Nanobody design against a Kwoniella ubiquitin-like domain-containing protein

The target is a ubiquitin-like domain-containing protein from Kwoniella: MSGCVDGPTFVEQVRLIFVDKTQNPTHKVWEGCISAYGQLSGIFQRWVDENHPGSPVGQYSFTLDSLQGQPLSGDETCKELDVHSGRKIFAIVWLG

The starting nanobody, numbered sequentially like the target, is: QVQLVESGGGLVQAGGSLRLSCAASGSTSGLLNMGWYRQAPGKQRELVAVISSFGLISYADSVEGRSTISSDNAKNTVYLQLSSLKPEDTAVYYCNAKKTYSGNRKDYYDYWGQGTQVTVSS

A model of the two together, with the target as the first chain:
Amino acid sequence: MSGCVDGPTFVEQVRLIFVDKTQNPTHKVWEGCISAYGQLSGIFQRWVDENHPGSPVGQYSFTLDSLQGQPLSGDETCKELDVHSGRKIFAIVWLG
Amino acid sequence: QVQLVESGGGLVQAGGSLRLSCAASGSTSGLLNMGWYRQAPGKQRELVAVISSFGLISYADSVEGRSTISSDNAKNTVYLQLSSLKPEDTAVYYCNAKKTYSGNRKDYYDYWGQGTQVTVSS
């Protein structure tokens, strides 16, 4: 179960844990919720807005589970990736 | 085209420190980031540290707390200070730069130096 208890009960929500691997982060760990069917780009943008305000989201790379994990473009959904609450997304300086 | 020249590698005792330098020359406009990677025998090349053109920095877990990346934009040079060195840090260290000619990050090119050997004896 996630800690995502918002709004309508018919849409599966996934709680993701963002680990900020940049130097001097506002928050080293940040949690957010997204619909299992929502594209990850939406939560990437929310993470940037709260943790690096004014920074373009394109300045970061996101990976699943570890720094060396599956790169995430933002077009994916948790449903497509079979990602459930409690999974980690690592955010680092864009690496290509 | 960008040319990258690394220096500062060598033999050092465990617990010691080294400072690696990477000087970029040629057409350095459009640089998106510069960074250090390393490759030990029998292992894949791995990130060590990266600095973006606007100063954002990330480190690999294995060197976090023991390394510092910095830049001198006037010299187009990036430095990696390694401290508290361990035998596991033994590797060839490569400088990398990512450059766009279009301004689009998706149209970047990688440039690599030839590498500098770091050997840490126990």
């Amino acid at each position: 179960m996630s800690g995502c208890v918002d709004g309508p009960t018919f849409v599966e929500q996934v709680r993701l844990i963002f680990v900020d691997k940049t130097q001097n982060p506002t928050h080293k760990v940040w949690e957010g919720c997204i619909s299992a069917y929502g594209q990850l780009s939406g939560i990437f943008q929310r993470w940037v807005d709260e943790n690096h305000p004014g920074s373009p989201v394109g300045q970061y790379s996101f990976t699943l589970d570890s720094l060396q994990g599956q790169p995430l473009s933002g077009d994916e959904t948790c449903k497509e990736l079979d990602v459930h609450s409690g999974r980690k997304i690592f955010a680092i300086v864009w690496l290509g | 085209q960008v040319q990258l020249v690394e220096s500062g590698g060598g033999l050092v005792q465990a617990g010691g420190s080294l400072r690696l330098s990477c000087a970029a020359s040629g057409s350095t406009s459009g640089l998106l980031n510069m960074g250090w990677y390393r490759q030990a025998p029998g292992k894949q090349r791995e990130l060590v540290a990266v600095i973006s053109s606007f100063g954002l920095i990330s480190y690999a877990d294995s060197v976090e707390g023991r390394s510092t990346i910095s830049s001198d934009n006037a010299k187009n040079t990036v430095y990696l200070q390694l401290s508290s060195l361990k035998p596991e840090d033994t590797a060839v260290y490569y400088c990398n730069a990512k450059k766009t000619y279009s301004g689009n990050r998706k149209d970047y090119y990688d440039y690599w130096g030839q590498g500098t050997q770091v050997t840490v004896s126990s």

All structures and effects described here are model predictions, untested by experiment.

1. Replacing N with F at position 33 (CDR1) and S with V at position 58 (CDR2) is predicted to be very harmful. Binder N33 hydrogen-bonds to the backbone of target W94, and binder S58 to that of target K21 and V93. Neither new side chain can form such bonds, which may explain why no reliable pose emerges.

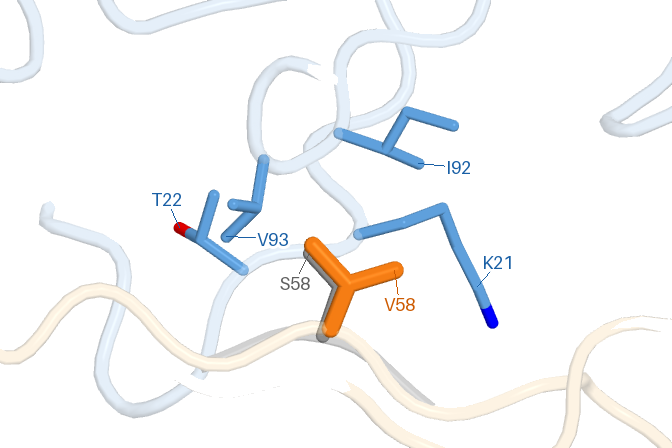
S to V at position 58, overlaid on the earlier pose near target K21, T22, I92 and V93, with the old side chain gray, the new one orange and target residues blue. Throughout, dashed lines are the polar contacts of just the one model drawn; the text follows the consensus of the predictions, so the two can differ.

2. With R to S at position 105 and Y to G at position 108, both in CDR3, the mutant is expected to be a much weaker binder. In the running best, both long side chains rest against target W94, and R105 also hydrogen-bonds to the backbone of target G58. Small residues probably cannot reach that far, and the mutant has no dependable placement.

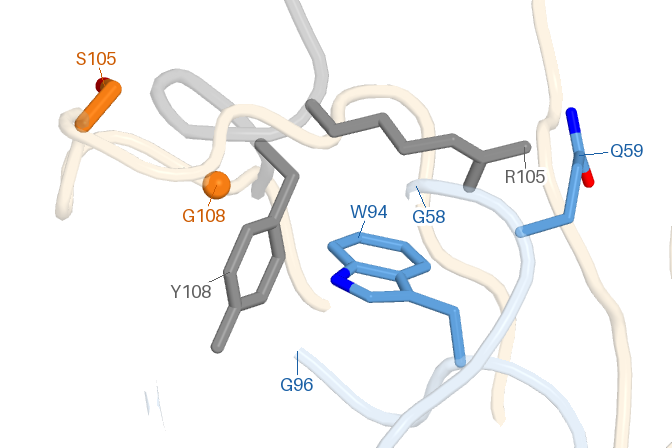
R to S at position 105 and Y to G at position 108, overlaid on the earlier pose near target G58, Q59, W94 and G96.

3. N to R at position 33, together with S to G at position 58, is expected to hurt badly. The pose is again uncertain. Arginine can donate hydrogen bonds but may be too long to stand in for N33, while glycine removes the hydroxyl at 58.

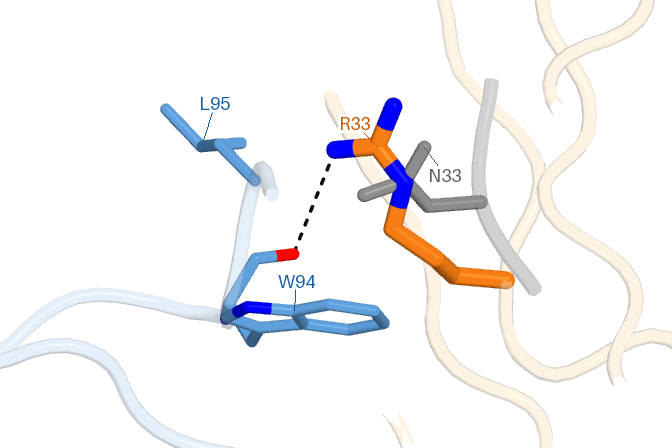
N to R at position 33, near target W94 and L95.

4. N to I at position 33 and S to N at position 58 are expected to reduce affinity sharply. Isoleucine has no polar group for the target's backbone, and asparagine may not reproduce serine's bonding geometry. Without a trustworthy pose, neither explanation can be checked.

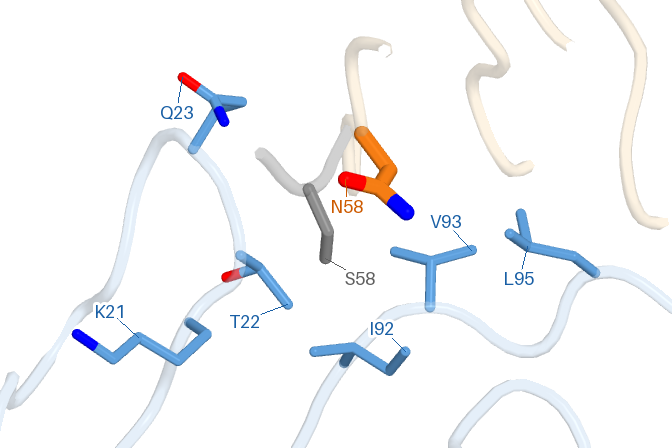
S to N at position 58, near target K21, T22, Q23, I92, V93 and L95.

5. Changing L to V at position 56 (CDR2) and K to R at position 98 (CDR3) is predicted to be very harmful. L56 lies against target T22, Y60 and V93, and K98 along the target's terminal W94, L95 and G96. These conservative replacements leave no convincing pose, suggesting that at least one site is sensitive to shape.

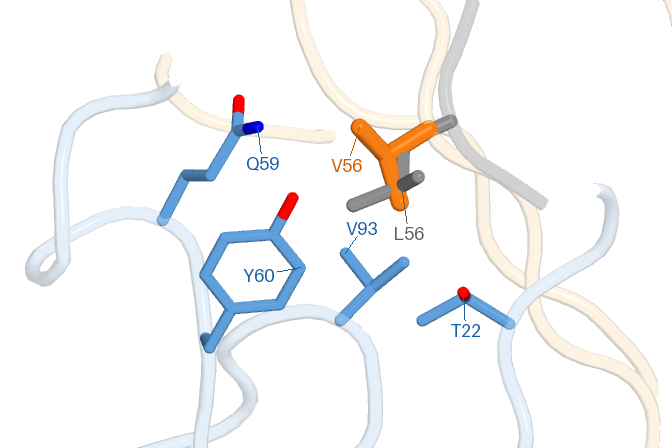
L to V at position 56, near target T22, Q59, Y60 and V93.

6. M to T at position 34 (CDR1) with F to L at position 54 (CDR2) is expected to enhance affinity. Neither residue at 34 contacts the target steadily, and L54 leans on target Q59 as the phenylalanine does, so the contacts do not explain the gain. Both replacements enter the running best.

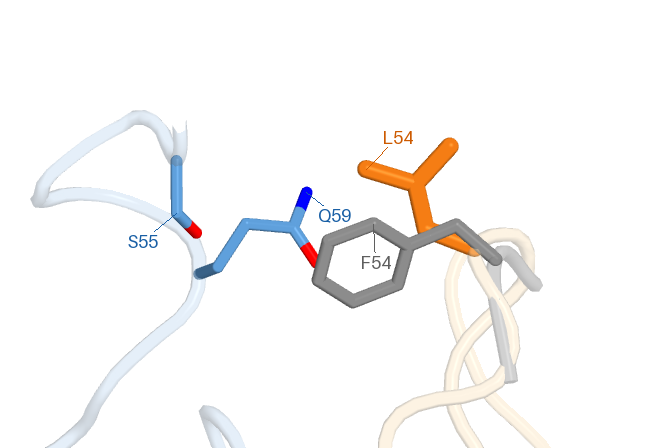
F to L at position 54, near target S55 and Q59.

7. A mutant with S to T at position 52 (CDR2) and L to F at position 54 is expected to be a far weaker binder. S52 only grazes target Q59 and V93, whereas T52 presses on V93, and F54 still meets Q59. Closer contact brings no benefit here, and the cause is unclear.

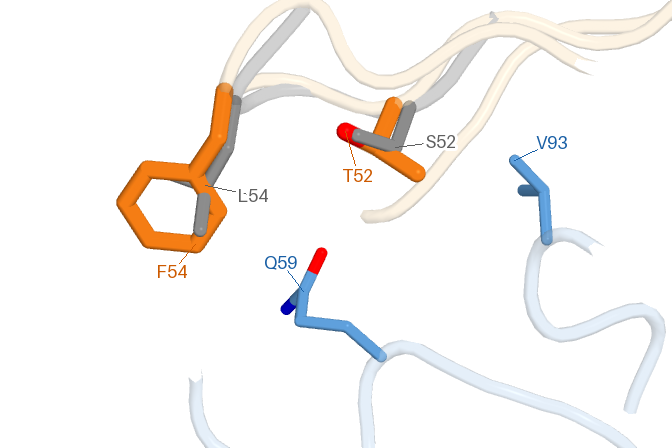
S to T at position 52 and L to F at position 54, near target Q59 and V93.

8. N to V at position 33 plus Y to L at position 108 is expected to hurt. V33 touches target W94 but cannot bond to its backbone. L108 keeps the tyrosine's contacts with W94 and G96, while binder K98 loses touch with W94. The missing hydrogen bond is a plausible contributor.

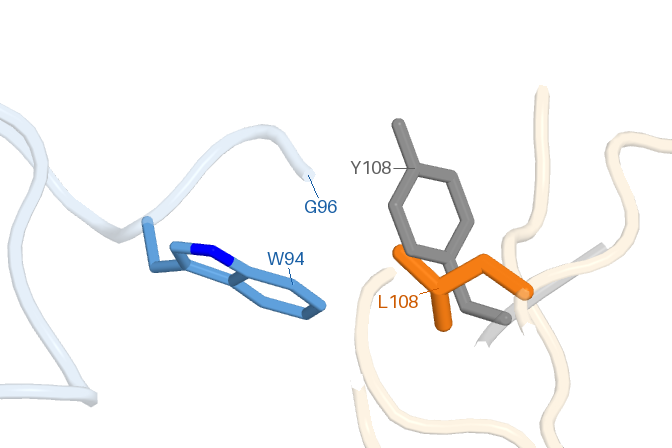
Y to L at position 108, near target W94 and G96.

9. A large reduction in affinity is expected from R to A at position 105 with Y to S at position 108. A105 still touches target W94 but loses target G58, and S108 hardly reaches W94. Binder K98 gains a bond to the backbone of target L95, apparently too little to compensate.

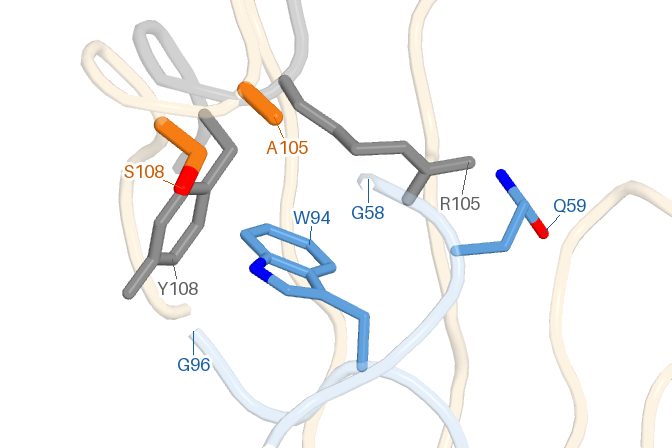
R to A at position 105 and Y to S at position 108, near target G58, Q59, W94 and G96.

10. V to Y at position 50 and Y to E at position 59, both in CDR2, are predicted to be very harmful. V50 fits against the hydrophobic target V93 and L95, where a tyrosine may be too large. Binder Y59 only brushes target K21, Q23 and L67. No credible pose remains to distinguish the two effects.

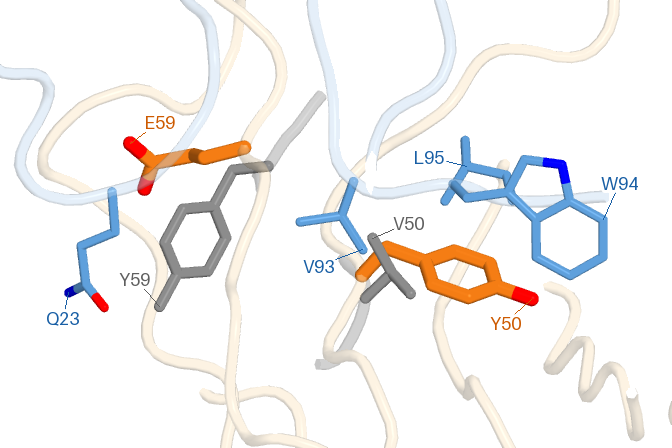
V to Y at position 50 and Y to E at position 59, near target Q23, V93, W94 and L95.

11. Pairing N to D at position 33 with L to F at position 54 is expected to hurt greatly. D33 stays beside target W94 but loses the backbone bond, perhaps because aspartate lacks asparagine's hydrogen-bond donor. F54 retains contact with target Q59.

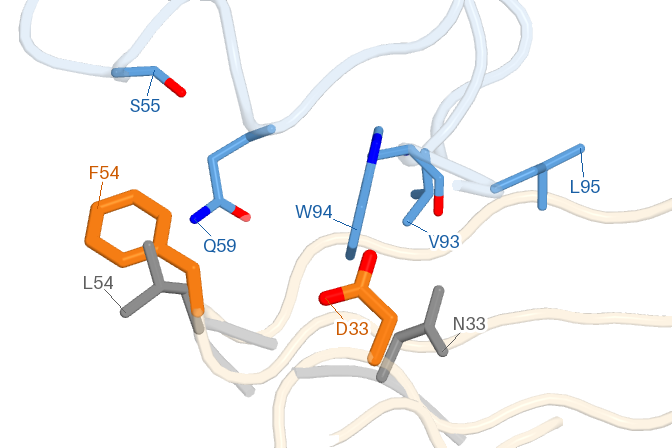
N to D at position 33 and L to F at position 54, near target S55, Q59, V93, W94 and L95.

12. S to Y at position 52 and Y to V at position 59 give what is expected to be a much weaker binder. Y52 presses on target Q59 and V93, and V59 remains peripheral. Binder L54 loses Q59, binder I57 shifts its backbone bond from target Q23 to T22, and binder E64 gains a bond to target H27. The bulk at 52 may be displacing CDR2.

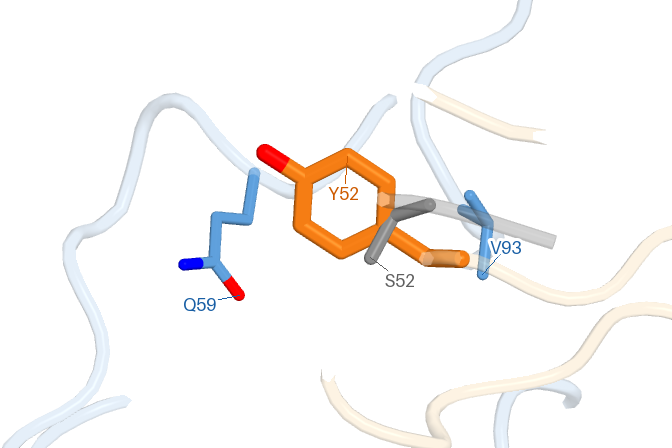
S to Y at position 52, near target Q59 and V93.

13. K to L at position 98 with R to N at position 105 is expected to reduce affinity substantially. L98 keeps target W94 and L95 but loses G96. N105 preserves the bond to target G58 but no longer lies against that residue. Both replacements shorten a side chain and remove a positive charge, so reach or charge could matter.

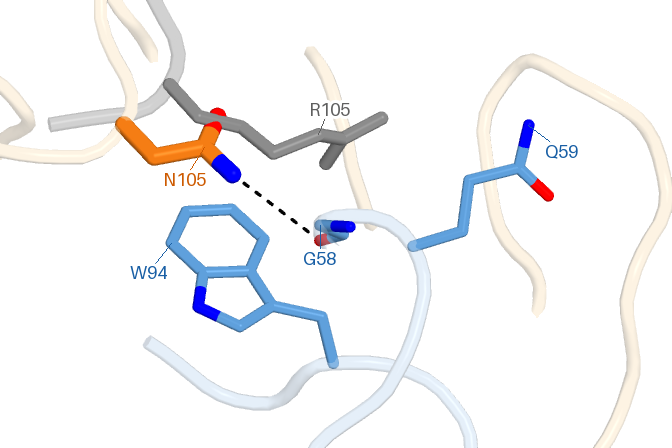
R to N at position 105, near target G58, Q59 and W94.

14. Y to Q at position 59 and Y to K at position 108 are predicted to be harmful together. Q59 on the binder is as marginal as the tyrosine, and K108 still contacts target W94 and G96. The contacts explain little, though an aromatic ring at 108 may suit the tryptophan better than a flexible chain.

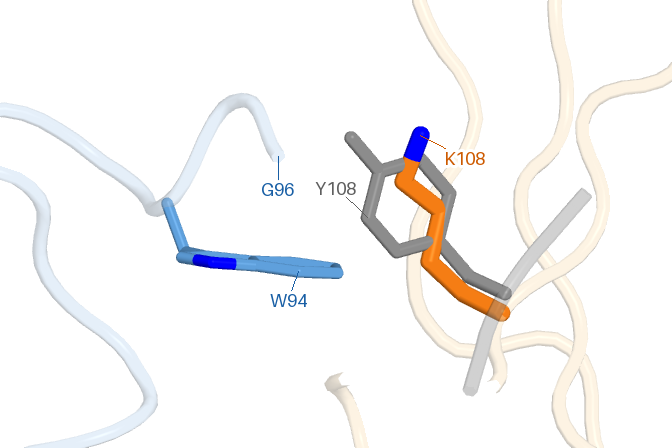
Y to K at position 108, near target W94 and G96.

15. L to I at position 32 (CDR1) with S to T at position 58 is expected to help. I32 stays against target W94. T58 keeps serine's bonds to the backbone of target K21 and V93 and adds contact with L67, plausibly through its extra methyl. Binder I57 trades target Q23 for a bond to N24, binder Y59 settles against N24, and binder E64 bonds to target H27. Both replacements join the running best.

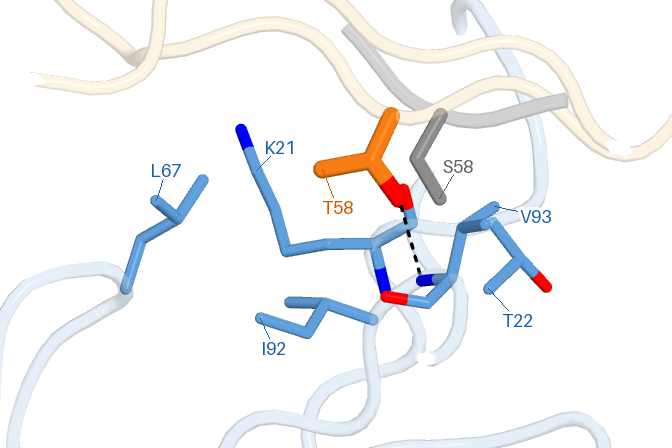
S to T at position 58, near target K21, T22, L67, I92 and V93.

16. With L to F at position 54 and I to T at position 57 (CDR2), the mutant is expected to be a weaker binder. The backbone at 57 bonds to target T22 instead of N24, and framework L47 loses target L95. F54 again touches target Q59. Every return to phenylalanine fares worse, but always alongside another replacement.

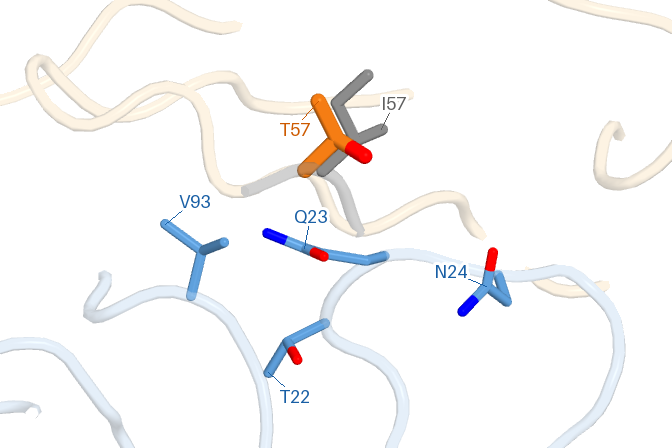
I to T at position 57, near target T22, Q23, N24 and V93.

17. S to N at position 53 (CDR2) and D to S at position 110 (CDR3) are predicted to be helpful. S53 has no stable contact, whereas the longer N53 hydrogen-bonds to target Q59, and binder S52 now does too. Position 110 makes no lasting contact either way. The new bonds are a likely but unisolated cause, and both replacements are kept.

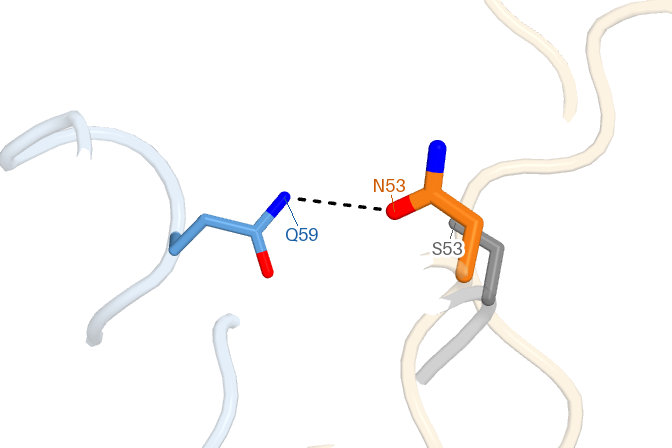
S to N at position 53, near target Q59.

The best design overall is mutant 17, which carries I32, T34, N53, L54, T58 and S110 and is expected to be a much stronger binder than the start, with a confidently modelled interface: QVQLVESGGGLVQAGGSLRLSCAASGSTSGLINTGWYRQAPGKQRELVAVISNLGLITYADSVEGRSTISSDNAKNTVYLQLSSLKPEDTAVYYCNAKKTYSGNRKDYYSYWGQGTQVTVSS

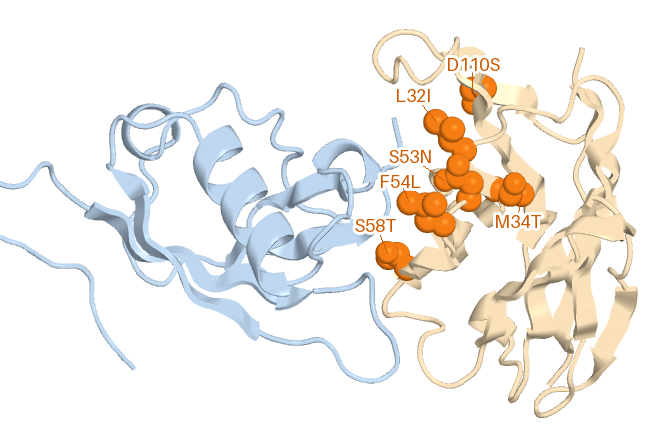
The final complex, with the target pale blue, the binder pale orange and the side chains that differ from the start as orange spheres.

The predictions favor a binder that surrounds the target's terminal stretch from I92 to G96. Target W94 is best served by binder I32, long K98 and R105 side chains, and an aromatic Y108, with N33 bonding to its backbone. Compact hydrophobic V50 covers target V93 and L95, and L56 covers target T22 and Y60. Position 58 favors a small hydroxyl residue that bonds to the backbone of target K21 and V93, with threonine in the best design.

Around this core, the predictions favor polar S52 and N53 with aliphatic L54 at helical target Q59, and R105 reaching the neighboring G58. Acidic framework residues D61 and E64 form salt bridges with target K21, while binder I57 and Y59 meet target N24.

The predictions argue against replacing N33, enlarging positions 50 or 52, losing the hydroxyl at 58, restoring F54, or shortening the CDR3 side chains at 98, 105 and 108. Every mutant carries two replacements, so each single-position preference remains an inference.